# Notebook: a nanobody against a helix-turn-helix domain

## The starting pose

The target was a helix-turn-helix domain-containing protein; this fold is best known from proteins that bind DNA. The binder was a nanobody, a single antibody domain that meets its target mainly through three loops, CDR1, CDR2 and CDR3. Residues were numbered sequentially along each chain as shown.

Target sequence: MTTFDLITKDDLEKFKQELFAELRRPSFKLNRKEEQKEWLKSFEVRKMLNIAPGTLAKLRSNGTIPFTKVGGLIFYKHEDILALLGSK

Starting nanobody: QVQLVESGGGLVQAGGSLRLSCAASRSTFIALSMGWYRQAPGKQRELVADINKNGRTNYADSVKGRFTIARDNAKNTAYLQMNSLKPEDTAVYYCNALIPLGGVLDLWGQGTQVTVSS

Computed backbone of the complex, before any changes:
Amino acid sequence: MTTFDLITKDDLEKFKQELFAELRRPSFKLNRKEEQKEWLKSFEVRKMLNIAPGTLAKLRSNGTIPFTKVGGLIFYKHEDILALLGSK
Amino acid sequence: QVQLVESGGGLVQAGGSLRLSCAASRSTFIALSMGWYRQAPGKQRELVADINKNGRTNYADSVKGRFTIARDNAKNTAYLQMNSLKPEDTAVYYCNALIPLGGVLDLWGQGTQVTVSS
């Protein structure tokens, strides 16, 4: 004697939705513009602003550039750097 | 081409006062930061004071309470009021400005001699 579990159309739709959600993860986004980095390291900021390390230190110490320390490392919001250059 | 135009300085007796000024000429951009550094013979150049475009100031410990930095953004000019001068303040004072031009342009003036006699 055998028993069977039936798969409904609703079960398949749920599985489909879970699969498509997985495929929409950022790791599957090919050929689209990469999302703009939200946070930058000091080396990246110096490259953007075309400045020496000492100049970036001046901008930090006088409060011109906001920054965040995490574990001894310094990070900058990309939008804050663009605002210095008068970007929209 | 953006240039820094410095004025002030000279010889003064201890306890006296001087006022330095520095203008970023030919710039349509307001300086992100303006300030003064000084260098005495045989010593490294050190920050004296700076001020950002929003008016936040920063001072070396050796000049706090005696020097005051201010700026006029309409003229793109900074002023350093130096009171209660001491012989230790004798140095060449260099204006520095950070101009947002293509990136950030780090400009230095030619320097102004300040001599404080005892």

All structures here are computer models, and the binding outcomes were likewise estimated from predicted interfaces; nothing has been measured in the laboratory.

In the starting model, CDR3 covered the most varied ground. Its Val104 paired backbone to backbone with target Leu49 and also lay against Leu49 and Ile51. Asp106 formed a salt bridge with target Lys58 and a hydrogen bond with Thr55, Asn96 hydrogen-bonded to Lys58, and Leu98 rested on Thr55 and Leu59. CDR1 and CDR2 gathered around target Asn62: Ser33 hydrogen-bonded to it, the Asn52 side chain reached its backbone, and Arg56 lay over Asn62 and Gly63. Leu32 in CDR1 sat against target Leu84.

Each variant below was built on the baseline, meaning the best design up to that point.

## CDR3 beside Leu49 and Ile51

The first variant carried Gly102Arg, in CDR3. Its predicted affinity was higher, and the mutation was carried into the baseline. Gly102 had made no steady contact with the target, while Arg102 only grazed target Leu49 and Asn50. The longer, charged side chain may have helped from the edge of the interface, but so faint a contact explains little of the gain.

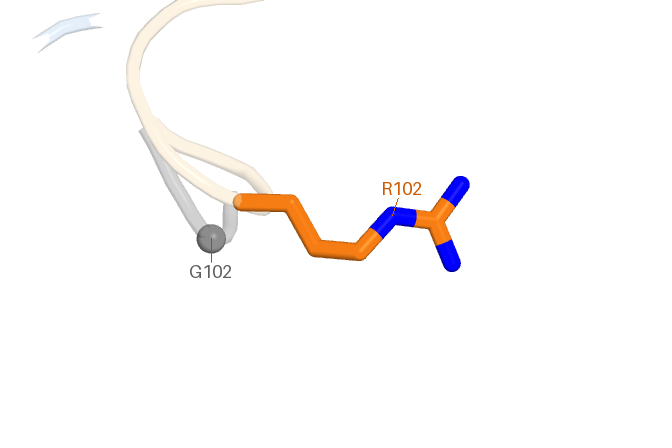
Close-up of Gly102Arg, with the old side chain in gray and the new one in orange; no target residue (blue) is close enough to be drawn. These views use one predicted model apiece and draw its polar contacts as dashes; the text follows the consensus of the predictions, so the two can differ.

Val104Ala was tested next, two positions along the same loop. The variant ranked far worse, and the baseline kept its valine. Val104 had joined target Leu49 through a backbone pairing while its side chain covered Leu49 and Ile51. With alanine, the model gave no reliable placement for the residue. Alanine is also nonpolar but smaller, so the likely loss was greasy surface against the leucine and isoleucine.

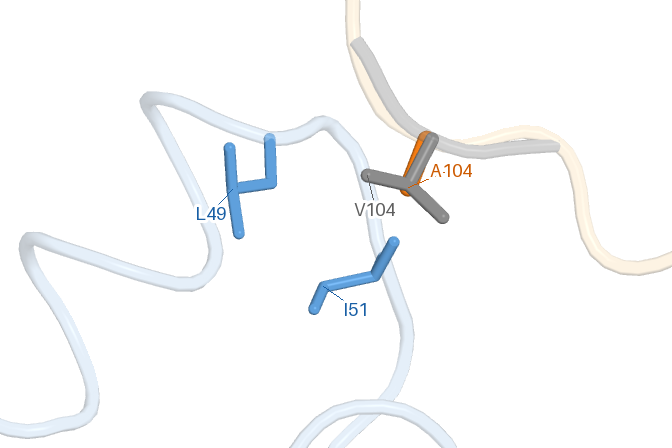
Close-up of Val104Ala, laid onto the earlier design's pose, with target residues Leu49 and Ile51.

## CDR1 near Leu84, Lys88 and Asn62

In CDR1, the mutation was Leu32Asn. Predicted affinity fell, and Leu32 stayed. In the baseline this leucine made light contact with target Leu59, Thr64 and Leu84; Asn32 settled against Thr64 alone. A polar side chain probably suits a site bordered by two leucines less well than a nonpolar one does.

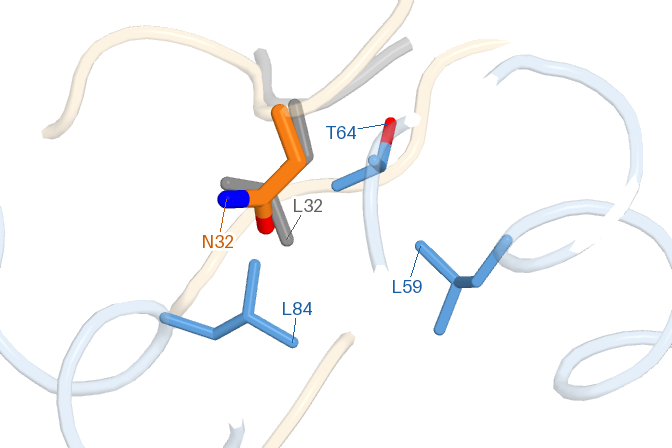
Close-up of Leu32Asn with target residues Leu59, Thr64 and Leu84.

Phe29Leu followed, also in CDR1. Computed binding was essentially unchanged, so the mutation was not adopted. Phe29 had lain against target Lys88, and Leu29 made no steady contact. Losing that contact at no visible cost suggests that it contributed little in this baseline.

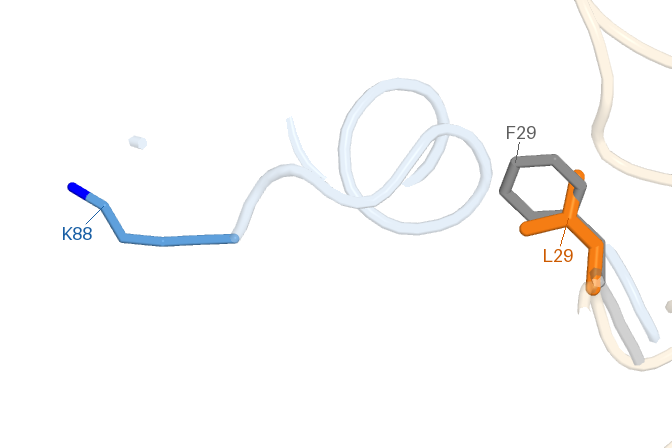
Close-up of Phe29Leu with target residue Lys88.

The next variant held Ser33Leu, at the CDR1 position facing target Asn62. It ranked better than the baseline and replaced it. Ser33's hydrogen bond to Asn62 was gone, and Leu33 instead lay against Lys58 and Asn62. Nearby in CDR2, Asp50 gained a hydrogen bond and close contact with Asn62, while Asn52 exchanged its bond to the Asn62 backbone for another hydrogen bond to the same residue. A nonpolar side chain seems to have suited this spot better than serine's hydroxyl, even at the price of a hydrogen bond.

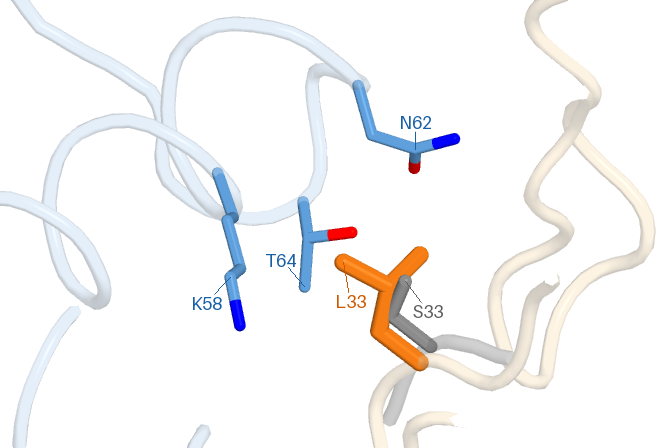
Close-up of Ser33Leu with target residues Lys58, Asn62 and Thr64.

Position 33 changed again in Leu33Ala/Thr57Ile, which paired it with a CDR2 mutation. Predicted affinity rose once more, and both mutations entered the baseline. Ala33 kept its contact with target Asn62 but gave up Lys58. Thr57 had only brushed Asn62, and Ile57 made no steady contact.

The surroundings changed more. Leu32 now rested on Thr64, the Asn52 side chain returned to the Asn62 backbone, and the Asn58 side chain bonded to the backbone of Ser61. Asp50 lost its contacts with Asn62. The smaller alanine may have given its neighbors room to settle, although the pairing leaves each mutation's share unknown.

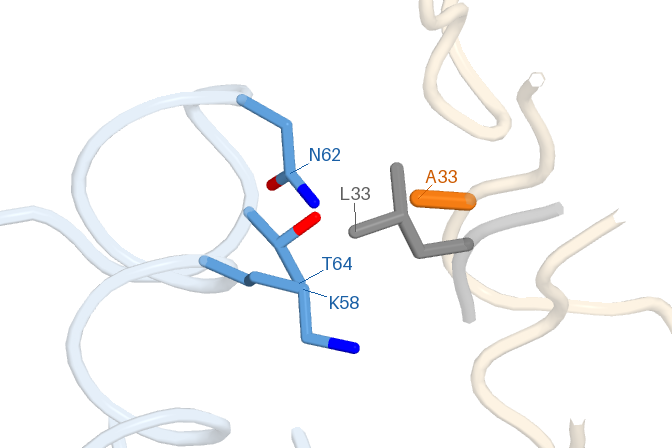
Close-up of Leu33Ala with target residues Lys58, Asn62 and Thr64.

## CDR3 at Lys58 and Thr55

Leu98Ile/Asp106Ile altered two CDR3 residues together. The variant ranked far worse and was dropped. Leu98 had sat against target Lys58 and Leu59. Asp106 had supplied the salt bridge to Lys58 as well as a hydrogen bond and close contact with Thr55. Neither isoleucine could be placed reliably. Isoleucine has no charge to offer a lysine, which plausibly accounts for part of the loss, but the two effects cannot be separated.

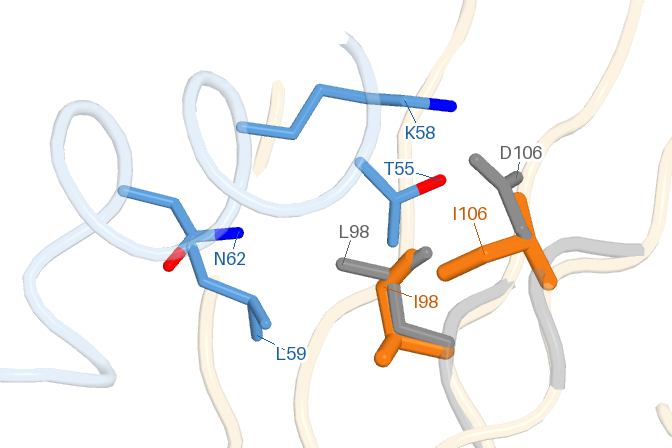
Close-up of Leu98Ile and Asp106Ile, laid onto the earlier design's pose, with target residues Thr55, Lys58, Leu59 and Asn62.

## CDR1 and CDR2 around Asn62

Leu32Ile/Asp50Phe joined a CDR1 mutation to one in CDR2. Computed binding went down sharply, and the baseline stood. Leu32 had rested on target Thr64 and Leu84, which Ile32 only grazed. Asp50 had been at the margin of Asn62, whereas Phe50 lay fully against it.

The whole pose shifted. Ala33 moved from Asn62 to Thr64, the Asn52 side chain bonded to the backbone of Thr64 instead of Asn62, and Phe29 left Lys88. Leu47, a framework residue, came to rest on Asn62. The bulk of phenylalanine may have forced some of this movement, but the variant does not isolate it from the change at Leu32.

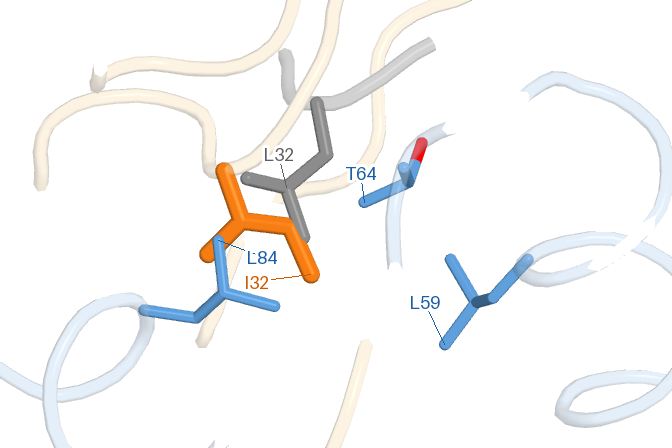
Close-up of Leu32Ile with target residues Leu59, Thr64 and Leu84.

Arg56Glu/Gly103Tyr combined a reversal of charge in CDR2 with a large aromatic residue in CDR3. Predicted affinity was lower, and neither mutation was kept. Arg56 had covered target Gly63, while Glu56 made only slight contact with Asn62 and Gly63. Gly103 had skirted Leu49 and Leu85; Tyr103 lay against Met48, Leu49 and Asn50. Elsewhere, Ala33 lost Asn62, and Phe29 moved from Lys88 to Gly86. Tyrosine's added contact evidently did not make up for the other changes, and which mutation did the harm remains open.

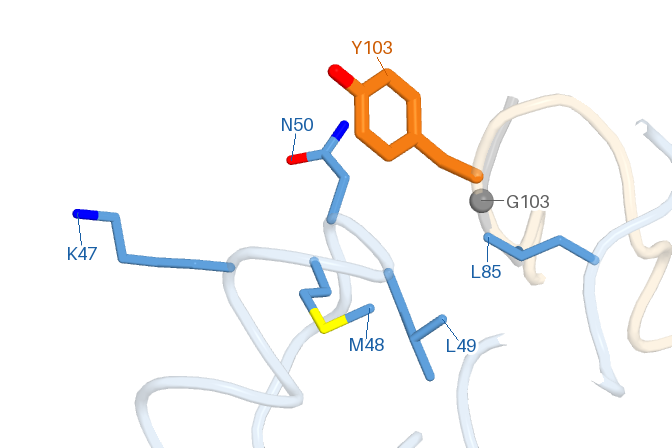
Close-up of Gly103Tyr with target residues Lys47, Met48, Leu49, Asn50 and Leu85.

## Between Lys58 and the CDR1 contacts

Asn96Leu changed a single CDR3 residue. The variant ranked far worse, so Asn96 was retained. Its hydrogen bond to target Lys58 had no replacement, and Leu96 had no dependable position in the model. Leucine's side chain cannot hydrogen-bond, which probably left the lysine without a polar partner here.

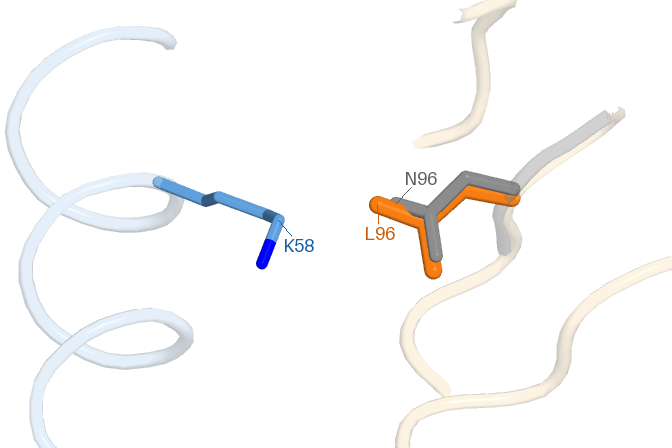
Close-up of Asn96Leu with target residue Lys58.

Two CDR1 mutations came together in Phe29Ser/Ala33Ser. Predicted affinity dropped steeply, leaving the baseline as it was. Ser29 lost the contact Phe29 had made with target Lys88. Ser33 exchanged alanine's contact with Asn62 for a hydrogen bond to the same residue. Both replacements were polar where the originals were nonpolar, which may have counted against them, but the contacts do not account for so large a fall.

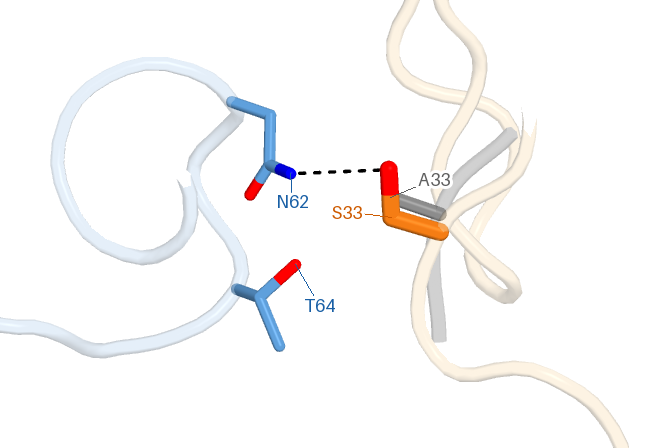
Close-up of Ala33Ser with target residues Asn62 and Thr64.

Leu32Val/Arg102Ile linked CDR1 and CDR3. It ranked far worse, and both original residues remained. Val32 still rested on target Thr64 and Leu84, as Leu32 had, and Ile102 grazed Leu49 and Asn50 just as Arg102 had. The mutations removed some bulk at one site and a positive charge at the other, yet the nearly unchanged contacts leave the size of the loss unexplained.

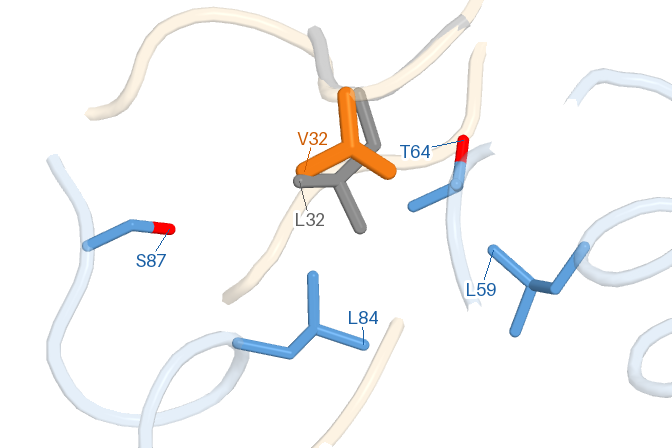
Close-up of Leu32Val with target residues Leu59, Thr64, Leu84 and Ser87.

In Leu32Val/Val104Arg, the same CDR1 mutation accompanied a change in CDR3. Computed binding was much lower, and neither mutation was adopted. Neither new side chain had a trustworthy position. Leu32's contacts with Thr64 and Leu84 were therefore in doubt, as were Val104's backbone pairing with Leu49 and its cover over Leu49 and Ile51. A long, charged arginine is a poor match for that nonpolar pair, though the valine at position 32 may also have contributed.

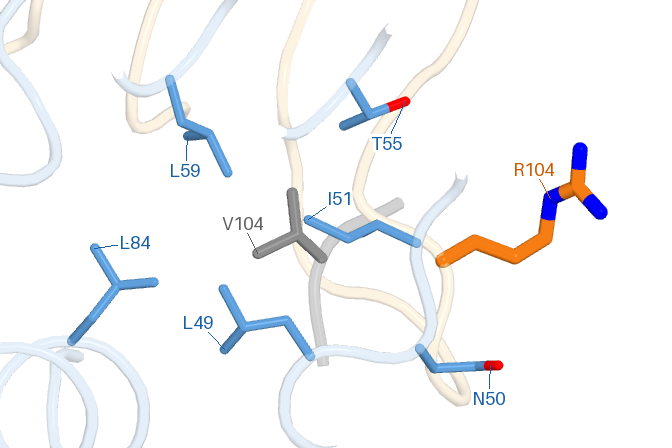
Close-up of Val104Arg, laid onto the earlier design's pose, with target residues Leu49, Asn50, Ile51, Thr55, Leu59 and Leu84.

Asn96Ala/Leu98Ile returned to the CDR3 residues near Lys58. Predicted affinity fell heavily, and the baseline was unchanged. Asn96 had held its hydrogen bond to Lys58, and Leu98 had lain on Lys58 and Leu59; neither replacement could be placed with confidence. Alanine, like leucine, has no side-chain group to hydrogen-bond with the lysine, which may be part of the reason. The contribution of Leu98Ile could not be told apart.

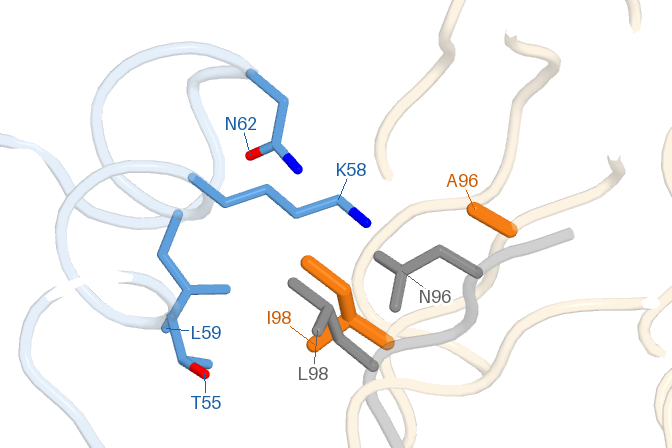
Close-up of Asn96Ala and Leu98Ile with target residues Thr55, Lys58, Leu59 and Asn62.

Gly103Arg was made alone, at the CDR3 glycine beside Leu49 and Leu85. The variant ranked far worse, and the glycine stayed. Arg103 gained contact with target Leu49 and Asn50, but across the interface Leu32 lost its hold on Leu84. A large, charged side chain probably fits poorly in a place that glycine had left nearly empty.

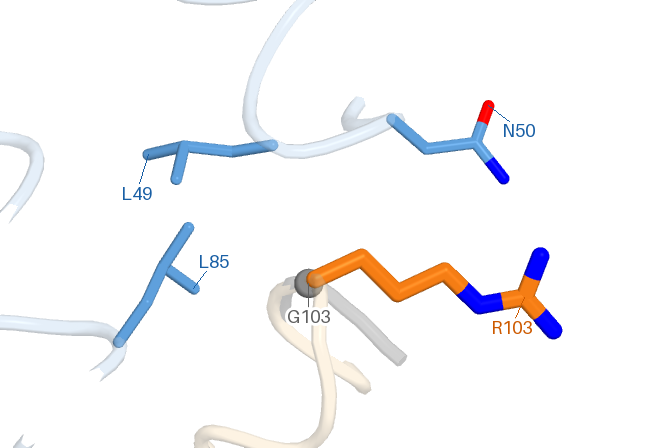
Close-up of Gly103Arg with target residues Leu49, Asn50 and Leu85.

## CDR2 at the Asn62 backbone

Asn52Phe replaced a polar CDR2 residue with an aromatic one. Predicted affinity was far lower, so Asn52 was kept. Its side chain had hydrogen-bonded to the backbone of target Asn62, and Phe52 had no reliable pose. Phenylalanine is bulkier and cannot make a side-chain hydrogen bond, either of which could explain the loss.

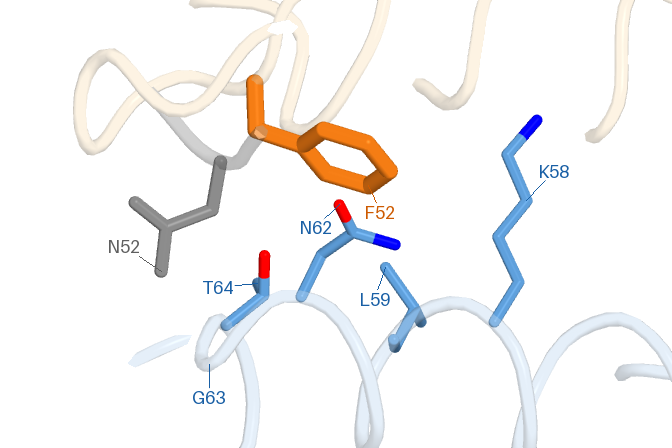
Close-up of Asn52Phe with target residues Lys58, Asn62, Leu59, Gly63 and Thr64.

Asn52Thr/Val104Phe touched CDR2 and CDR3 at once. It ranked far worse than the baseline, which was left intact. The positions of both new residues were uncertain, so neither Asn52's bond to the Asn62 backbone nor Val104's contacts with Leu49 and Ile51 could be confirmed. Threonine can hydrogen-bond but is shorter than asparagine, and phenylalanine is much larger than valine. Either mismatch could have mattered.

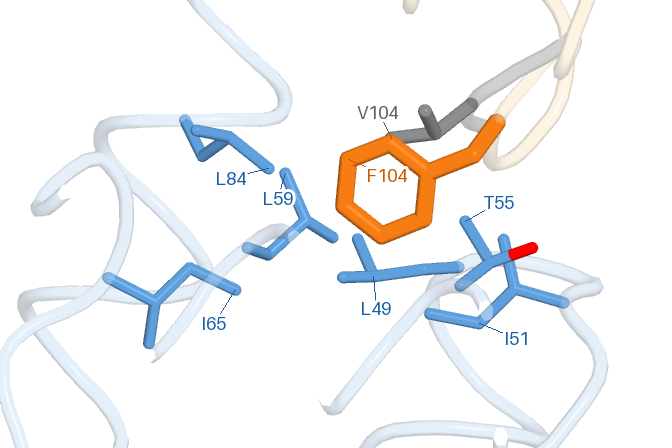
Close-up of Val104Phe, laid onto the earlier design's pose, with target residues Leu49, Ile51, Thr55, Leu59, Ile65 and Leu84.

## The resulting interface

The best design overall carried Ser33Ala, Thr57Ile and Gly102Arg relative to the start. Its predicted affinity was far higher than that of the starting nanobody, and its modelled interface was moderately confident.

Final nanobody: QVQLVESGGGLVQAGGSLRLSCAASRSTFIALAMGWYRQAPGKQRELVADINKNGRINYADSVKGRFTIARDNAKNTAYLQMNSLKPEDTAVYYCNALIPLRGVLDLWGQGTQVTVSS

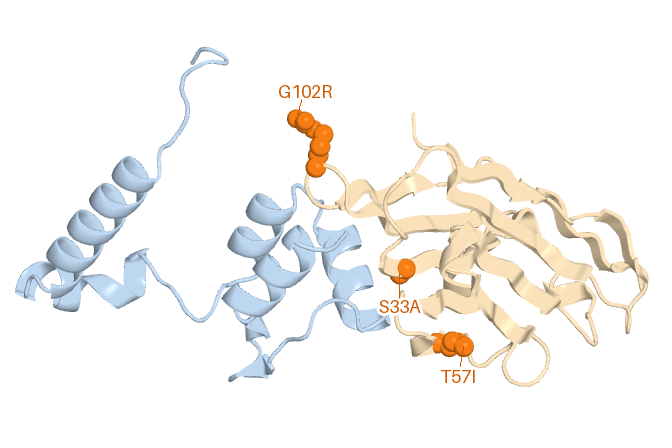
The whole final complex, with the target in pale blue, the binder in pale orange, and the side chains that differ from the start as orange spheres.

## What this target wants from a binder

The predictions favored a polar and acidic CDR3 grip on target Lys58. Asn96 is the clearer case: leucine alone in its place was costly, and alanine also failed, though in company. Asp106 offers the charge that lysine calls for, but it was tested only alongside Leu98Ile, so its own weight, like that of Leu98, is uncertain.

Beside Leu49 and Ile51, the predictions favored a medium-sized nonpolar side chain at position 104. Alanine failed there by itself; arginine and phenylalanine failed in pairs. Position 103 is best left as glycine: arginine was harmful alone, and tyrosine did not help in its pair. At position 102 arginine improved on glycine, although its modelled contact is too slight to say why.

Around Asn62, an asparagine at position 52 appears important for reaching the target backbone, and phenylalanine should be avoided there. Position 33 favored small or nonpolar residues over serine, with alanine in the best design, though its step up from leucine was shared with Thr57Ile. Leucine at position 32 suits the ground near Thr64 and Leu84; asparagine was worse, while isoleucine and valine appeared only in losing pairs. Position 29 tolerated leucine, and its serine result remains tied to the change at position 33.

In short, the predictions favor keeping hydrogen-bonding side chains over Lys58 and the Asn62 backbone, fitted nonpolar ones against Leu49, Ile51 and Leu84, and no added bulk at position 103.